The target is an ECF-subfamily sigma-24 subunit of RNA polymerase, a bacterial factor that guides the enzyme to promoters. Its site is largely helical, with leucines and aromatic side chains bordered by charged ones.

Target sequence: MTCDEFSTRIVAMMQTLYRISYTQLSQSCDRDEAVQECLYKAWKKRHQLKDEHYMQTWVIRILINECHNIQRKKGRELPLNEVPERVVPKDANLELHDALFSIDETLRMPIILHYIEGFSIGEISKILRCPQGTVKSRMLRGRQKLKIILSEEVKLPCEI

The starting design, a 63-residue minibinder: MTAIEILKEILKRRGVNPGVAWLIEDLLYDELEEVDDDKSEEKAEKVFEKAEQIIEFFKKLLQ

This is the structural model for those sequences.
Amino acid sequence: MTCDEFSTRIVAMMQTLYRISYTQLSQSCDRDEAVQECLYKAWKKRHQLKDEHYMQTWVIRILINECHNIQRKKGRELPLNEVPERVVPKDANLELHDALFSIDETLRMPIILHYIEGFSIGEISKILRCPQGTVKSRMLRGRQKLKIILSEEVKLPCEI
Amino acid sequence: MTAIEILKEILKRRGVNPGVAWLIEDLLYDELEEVDDDKSEEKAEKVFEKAEQIIEFFKKLLQ
């Protein structure tokens, strides 16, 4: 793959990379950092890509790892007995974004990759390095949790 | 027309991605059945307002 071909394919992925980062990282500066570091590492390691057919899944995997690196860095910077001071309102009006972030990443990511980004189960299995059966079960559990969280905003009346 | 059929028409007319459309239908299915069972205009308004919020979120995400 030539440098021009590599760059063209990277540019074509930018929206996907940012959308995935948006579902992983709440702050825009962290999303920019994750994407920038992903692009740097993809370029630096481009010779490790043996089969060009897998470039997209390979780059997305790098991005997910960079998102994890940022998450781990923030976890180390926070005291073990201290949580960010941001107080969630009682009976929070969960926006869909907050609902997605309330689901564990291992359940959230397959939903995003499949329904939003359009990846097949086989492609997701390669991105996440887990069996296809695991991808399917995580998607099912993630949808069930989303349904519960979103249905809580349509509560029963105070009386019958 | 059932509330579920109305949602499907909204998603089709809004040009919502098929994967996203299926997800939205799945997420709201039980609430839409309750709307039809109860014939409640108030529940219908709340569920379709929620549907519009979800559609707008995905449209912004997919830009």

The binder meets the site with its second and third helices. Every structure and binding outcome here is computed, not measured. Each candidate is made from the best design so far and compared with it, and residues belong to the binder unless marked as the target's.

What happens with Glu31Lys in helix 2, plus Phe57Met and Phe58Pro in helix 3?

Result: Predicted affinity falls sharply, and no reliable pose emerges. Phe57 lay against target Leu96, His97 and Leu100, and Phe58 against target Ile116. Losing both rings and putting proline in a helix probably hurts, though reversing the charge at Glu31, beside target Val154, may contribute.

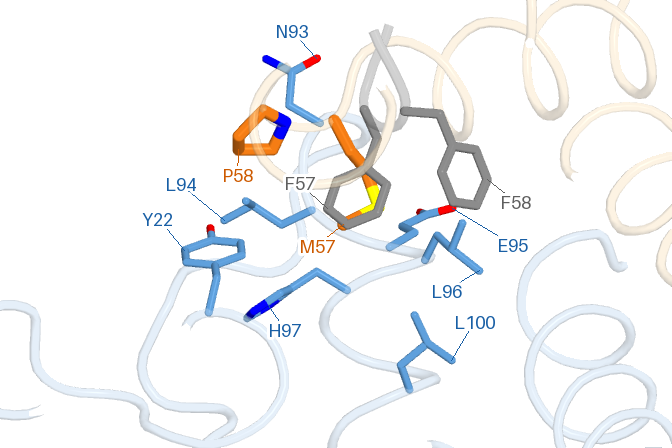
Phe57Met and Phe58Pro near target Leu96, His97 and Leu100, with old side chains gray, new ones orange and target residues blue. Here and below, any dashes link polar atoms that lie close in one sampled model; only those that persist from model to model count as bonds in the text.

How do Asp26Glu and Glu31Gln fare in helix 2?

Result: The candidate is predicted to bind worse. Asp26 formed a salt bridge with target Arg143 and a backbone hydrogen bond to target Lys147. Glutamate keeps the charge but reaches farther, which may suit that spacing less well; the new pose is too uncertain to tell.

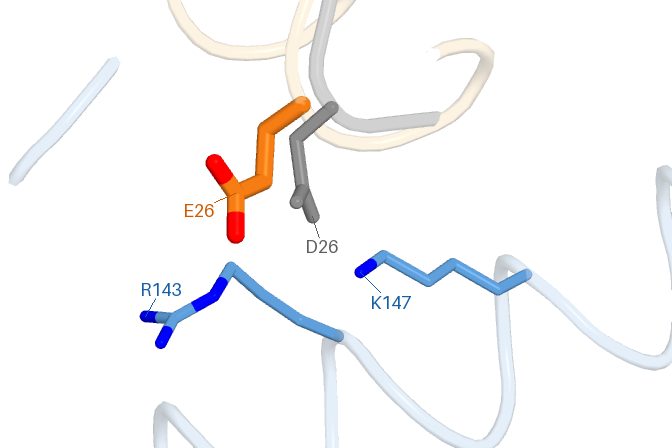
Asp26Glu beside target Arg143 and Lys147.

What about Trp22Arg with Asp26Asn?

Result: This pair comes out far behind in the prediction and cannot be placed with confidence. Trp22, in helix 2, rested on target Tyr115 and Arg143. Removing the negative charge at 26 while adding a positive one plausibly suits that arginine poorly.

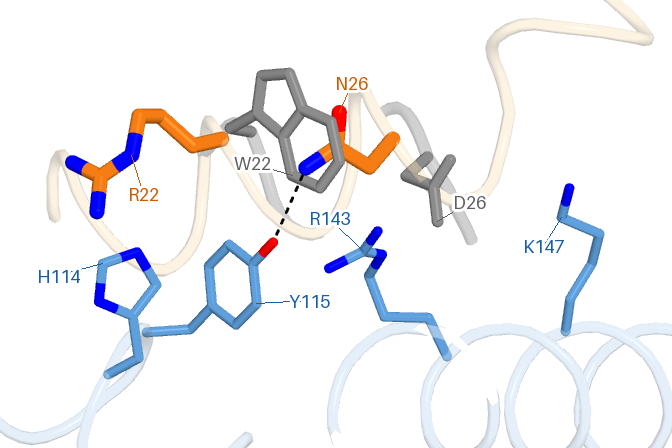
Asp26Asn and Trp22Arg near target Tyr115, Arg143 and Lys147.

What do Leu27Ile in helix 2 and Ile54Val in helix 3 do?

Result: Predicted affinity drops steeply, leaving no dependable pose. Leu27 nestled against target Leu146, Lys147 and Leu150, while Ile54 only grazed target Leu96 and Leu150. Both replacements remain hydrophobic, so altered branching or shorter reach is the likely cost.

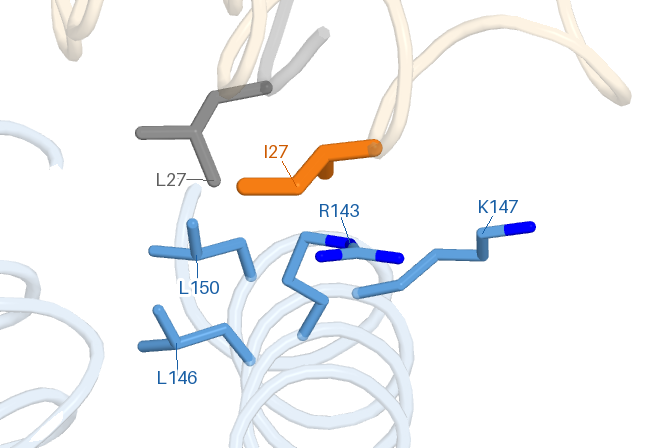
Leu27Ile beside target Leu146, Lys147 and Leu150.

And Leu27Gln together with Phe58Thr?

Result: Binding is predicted to be far worse, with the arrangement unresolved. Polar side chains replace the leucine against target Leu146 and Leu150 and the ring against target Ile116, probably weakening hydrophobic packing on both helices.

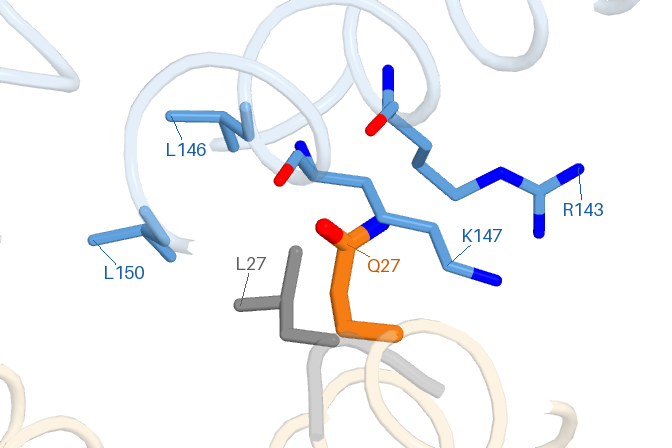
Leu27Gln near target Leu146 and Leu150.

What follows from Glu31Gly and Leu62Phe?

Result: The candidate lands far behind in the prediction, without a trustworthy pose. Glu31 touched target Val154, and Leu62, at the end of helix 3, met target Arg19 and Ile116. Glycine may loosen helix 2, but this pair cannot separate that from the added ring.

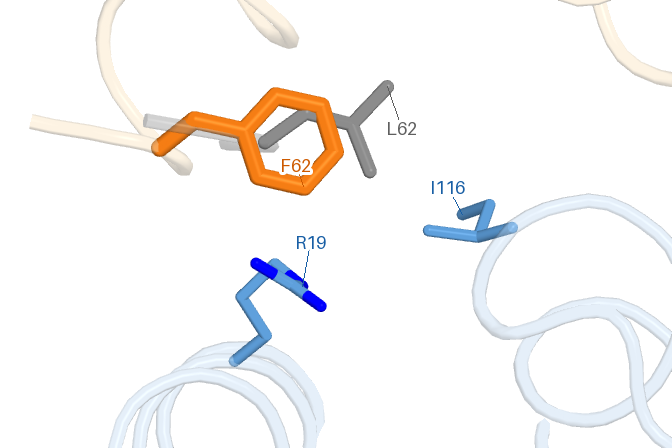
Leu62Phe, laid onto the earlier design's pose, beside target Arg19 and Ile116.

How does helix 3 respond to Glu42Ala, Lys46Arg and Phe57Tyr?

Result: Predicted affinity rises, and all three changes are carried forward. Tyr57 keeps the ring's contacts with target Leu96, His97 and Leu100 and adds a hydrogen bond to that histidine. Positions 42 and 46 make no lasting target contact before or after, so the new bond is a plausible explanation, though not an isolated one.

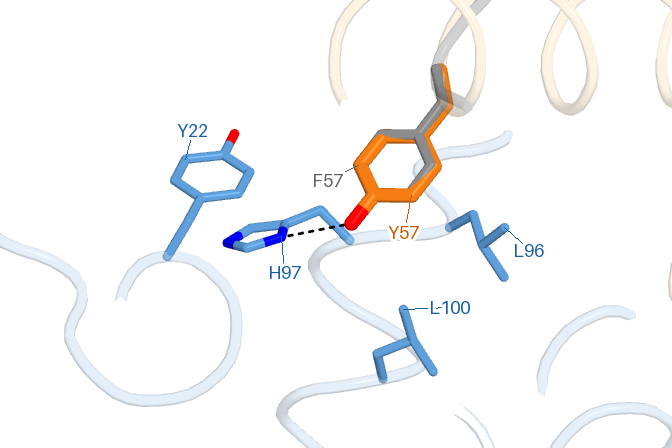
Phe57Tyr among target Leu96, His97 and Leu100.

What if Lys60Phe accompanies Leu62Phe in helix 3?

Result: Predicted affinity is about unchanged, and neither is kept. Phe60 reaches target Tyr22 and Val88, where lysine had no steady partner, and Phe62 retains target Arg19 and Ile116. Leu27, meanwhile, loses touch with target Lys147. That Phe62 is tolerated here casts suspicion on Glu31Gly earlier.

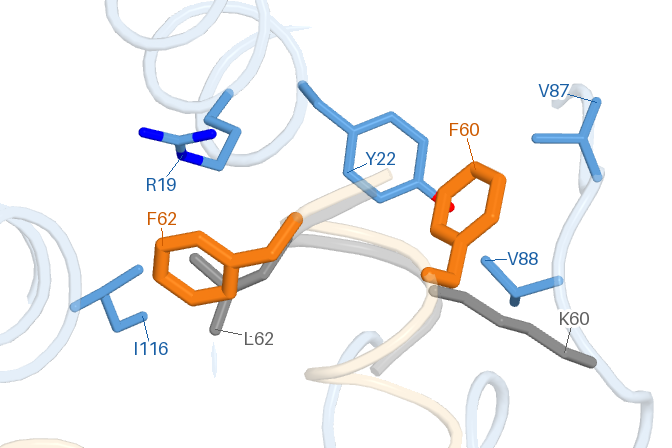
Leu62Phe and Lys60Phe near target Arg19, Tyr22, Val88 and Ile116.

Where do Gln53Glu and Leu61Phe, also in helix 3, lead?

Result: The design is predicted to bind far worse. Gln53 had no steady contact, whereas Glu53 sits near target Glu95 and may be repelled. Phe61 keeps leucine's contacts with target Arg19, Tyr22 and Ile116 and adds target Thr23, but touching more need not mean fitting better.

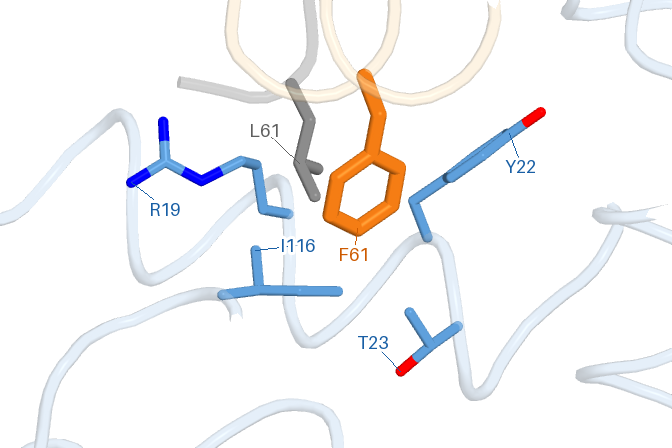
Leu61Phe among target Arg19, Tyr22, Thr23 and Ile116.

What comes of Gly19Val, Asp26Gln and Gln53Trp?

Result: Predicted affinity falls a long way, and the pose is uncertain. Neutral glutamine cannot replace Asp26's salt bridge to target Arg143. Added bulk could also matter, whether at 53 or at 19 in helix 2, where glycine just brushed target Tyr115.

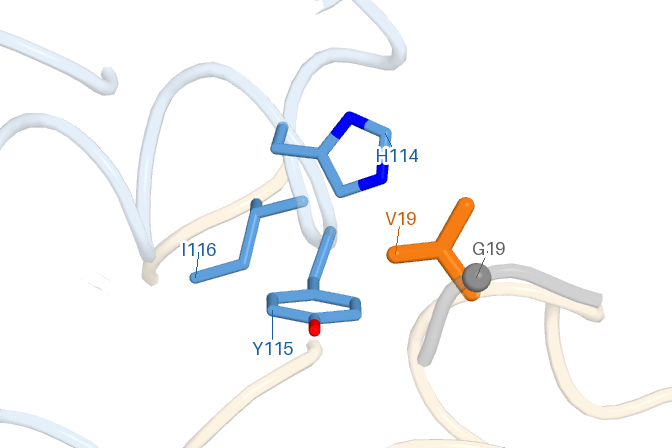
Gly19Val, laid onto the earlier design's pose, near target His114, Tyr115 and Ile116.

How about Gln53His with Tyr57Val?

Result: The prediction puts this candidate far behind and settles on no firm pose. Small, branched valine probably cannot cover target Leu96, His97 and Leu100 as tyrosine did, and its side chain offers no hydrogen bond. The part played by His53 is unknown.

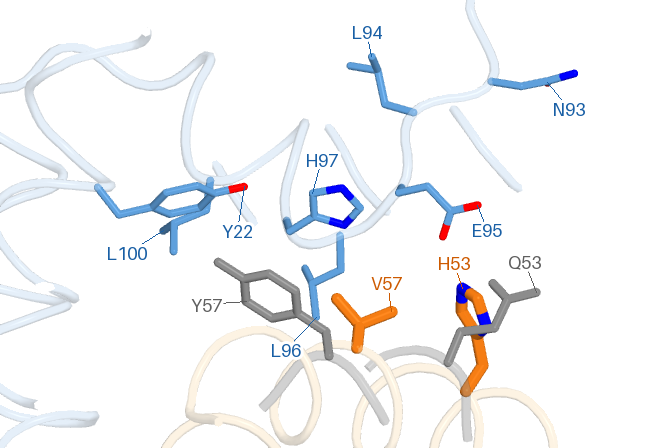
Tyr57Val and Gln53His near target Glu95, Leu96, His97 and Leu100.

What happens with Ile54Tyr, Tyr57Arg and Leu62Arg?

Result: Predicted binding is much worse, and the binder shifts. Tyr54 leans on target Leu150, and Arg57 leaves the patch around target His97 for target Leu150 and a salt bridge with target Glu153. Arg62 hydrogen-bonds to target Ile116's backbone but brings like charge near target Arg19. Despite other new contacts, Asp26 loses its bridge to target Arg143, and Val20 and Lys50 lose hydrogen bonds, apparently a poor trade.

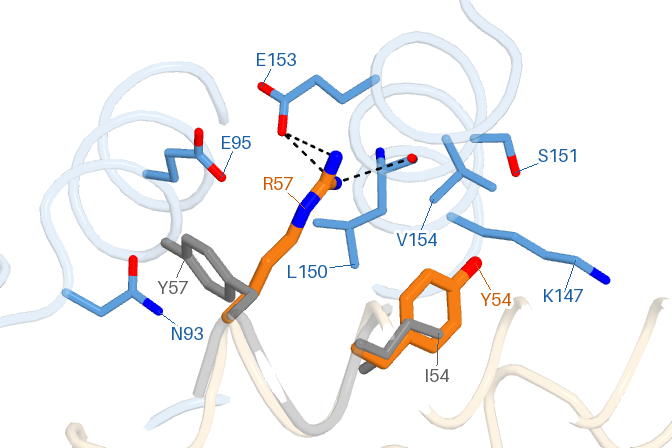
Tyr57Arg and Ile54Tyr near target Leu150 and Glu153, with the old binder laid onto the new pose.

What do Glu31Gln and Gln53Arg do together?

Result: They come out ahead in the prediction, and both are kept. Glu31 has no steady contact by this stage, while Gln31 hydrogen-bonds to target Leu150's backbone and rests on target Ser151. An amide can donate such a bond where a carboxylate cannot. Arg53 only skims target Leu94, though its charge may suit nearby target Glu95, and Leu27 loses contact with target Lys147. Either change could supply the gain.

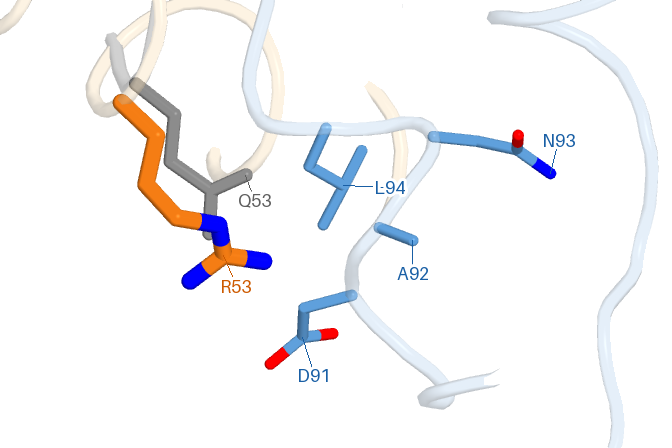
Gln53Arg near target Asn93 and Leu94.

How does helix 2 take Leu23Arg and Leu27Trp?

Result: Predicted affinity plunges, with no convincing placement. Leu23 lay against target Tyr115 and Arg143, and Leu27 against target Arg143, Leu146 and Leu150. Arginine at 23 may repel the target's arginine, and tryptophan may be too large for the space at 27.

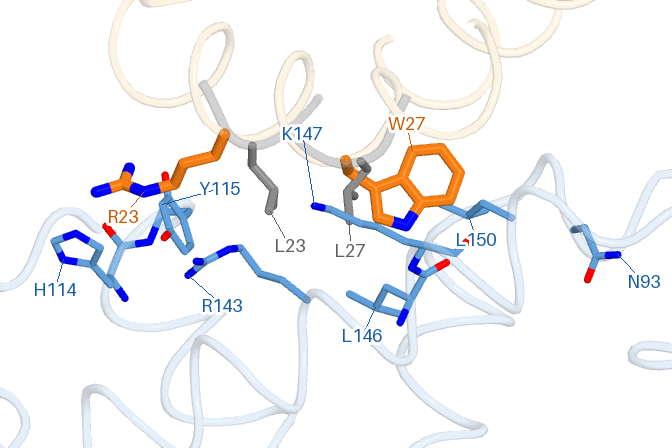
Leu27Trp and Leu23Arg, laid onto the earlier design's pose, near target Tyr115, Arg143, Leu146 and Leu150.

What about Val20Pro in helix 2 with Ile54Met?

Result: The candidate is predicted to bind better and becomes the best design so far. Ile54 contacted target Leu96, and the longer, flexible methionine spans both target Leu96 and Leu150. Pro20 gives up valine's backbone hydrogen bond with target Tyr115 and now just grazes it. Fuller packing may outweigh that loss, or proline may steady the early part of its helix.

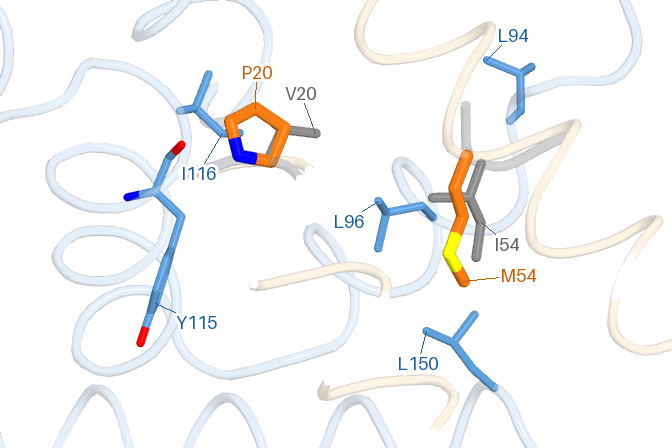
Ile54Met and Val20Pro with target Leu96, Tyr115 and Leu150.

What follows when Asp26Glu is paired with Lys60Phe?

Result: Predicted affinity falls. Asp26 now bridges both target Arg143 and Lys147, but Glu26 holds only the arginine, with which Trp22 also loses contact. Phe60 gains target Tyr22. Since Phe60 was tolerated earlier and both Glu26 candidates trail, the longer acid is the likelier cause.

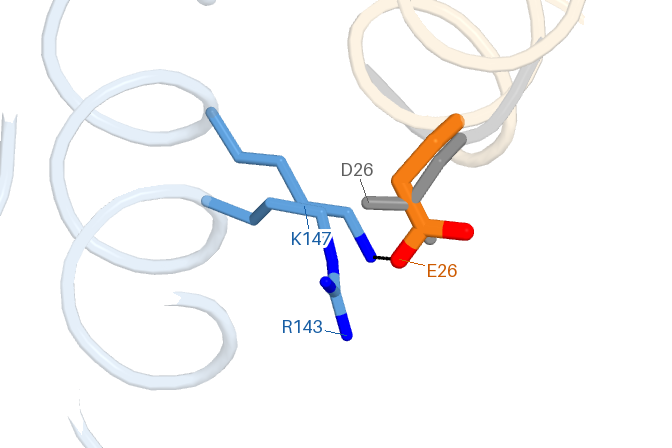
Asp26Glu with target Arg143 and Lys147.

How do Glu45Arg and Glu56Asn fare in helix 3?

Result: The candidate comes out about level in the prediction and is not kept. Neither glutamate had a steady target contact, nor does Arg45. Asn56 meets target Asn93, and Lys50 gains a salt bridge with target Glu95, yet these additions bring no evident benefit.

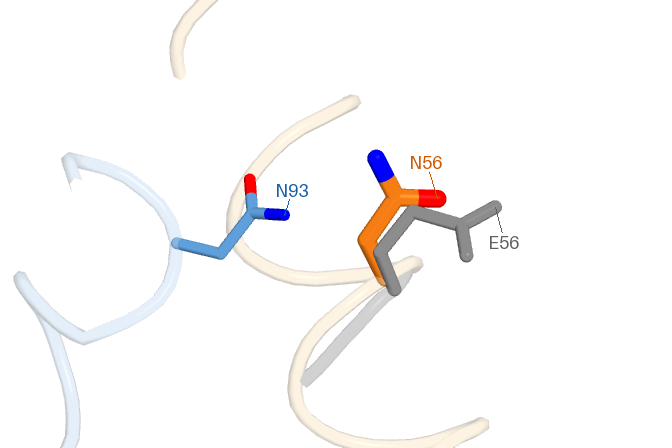
Glu56Asn beside target Asn93.

What of Trp22Arg and Glu34Arg in helix 2, with Lys43Leu in helix 3?

Result: Predicted binding stays much the same, so the best design so far stands. Arg22 keeps tryptophan's contact with target Tyr115 but not target Arg143, Leu43 newly reaches target Val154, and position 34 remains without a steady partner. This suggests that Asp26Asn was the costlier half of its earlier pairing with Trp22Arg.

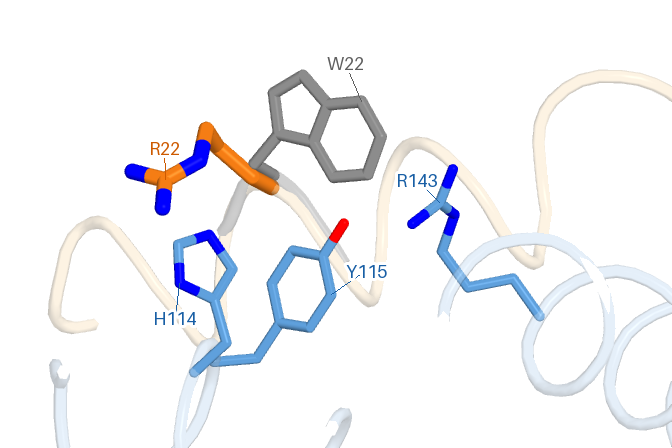
Trp22Arg near target His114, Tyr115 and Arg143.

What do Glu56His and Tyr57Leu bring?

Result: The design is predicted to bind far worse, and its pose is unreliable. Glu56 had no lasting contact, whereas Tyr57 lay against target Leu96 and His97 and hydrogen-bonded to the latter. Leucine's hydrophobicity seems a poor substitute for the ring and hydroxyl, though His56 may share the blame.

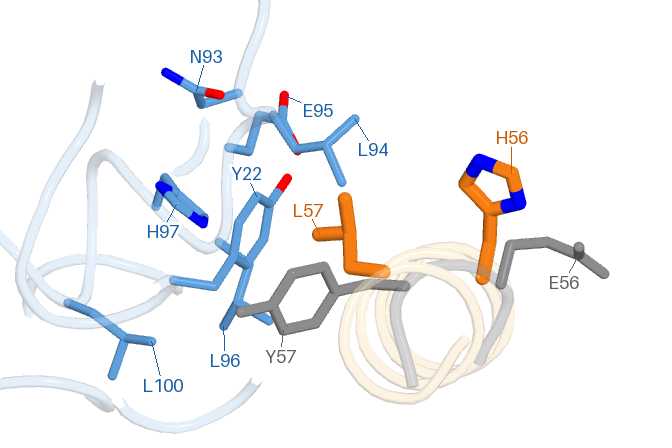
Tyr57Leu and Glu56His near target Asn93, Leu96 and His97.

The overall best design carries Val20Pro, Glu31Gln, Glu42Ala, Lys46Arg, Gln53Arg, Ile54Met and Phe57Tyr, and it is predicted to bind far better than the start, with a confidently modelled interface.

Its sequence: MTAIEILKEILKRRGVNPGPAWLIEDLLYDQLEEVDDDKSEAKAERVFEKAERMIEYFKKLLQ

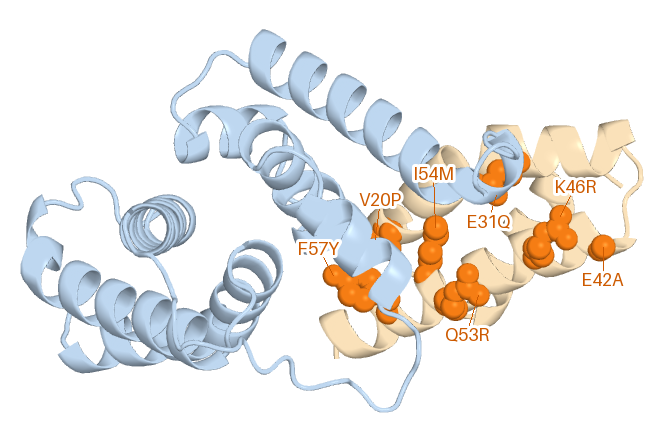
The whole final complex, target pale blue and binder pale orange, with side chains that differ from the start as orange spheres.

On helix 2, the predictions favor a short acid, Asp26, paired with target Arg143 and Lys147. Around it they favor leucines: Leu23 against target Ile111, Tyr115 and Arg143, and Leu27 against target Leu146 and Leu150. Gln31 offers a hydrogen bond to target Leu150's backbone, while Trp22 appears more replaceable.

On helix 3, they favor an aromatic ring at 57, preferably tyrosine bonded to target His97, and a flexible hydrophobic Met54 spanning target Leu96 and Leu150. Phe58, Leu61 and Leu62 extend the nonpolar face toward target Ile116, Tyr22 and Arg19. Positive side chains suit the nearby acids: in the final model, Lys50 pairs with target Glu153 and Arg53 with target Glu95.

Because the changes came in groups, the cautions are inferences. The predictions disfavor neutralizing or lengthening Asp26, reshaping Leu27, removing the rings at 57 and 58, placing like charges together, and putting glycine or proline well inside the contacting helices. Extra contacts at the margins count for little in these predictions compared with preserving the central packing and charge pairs.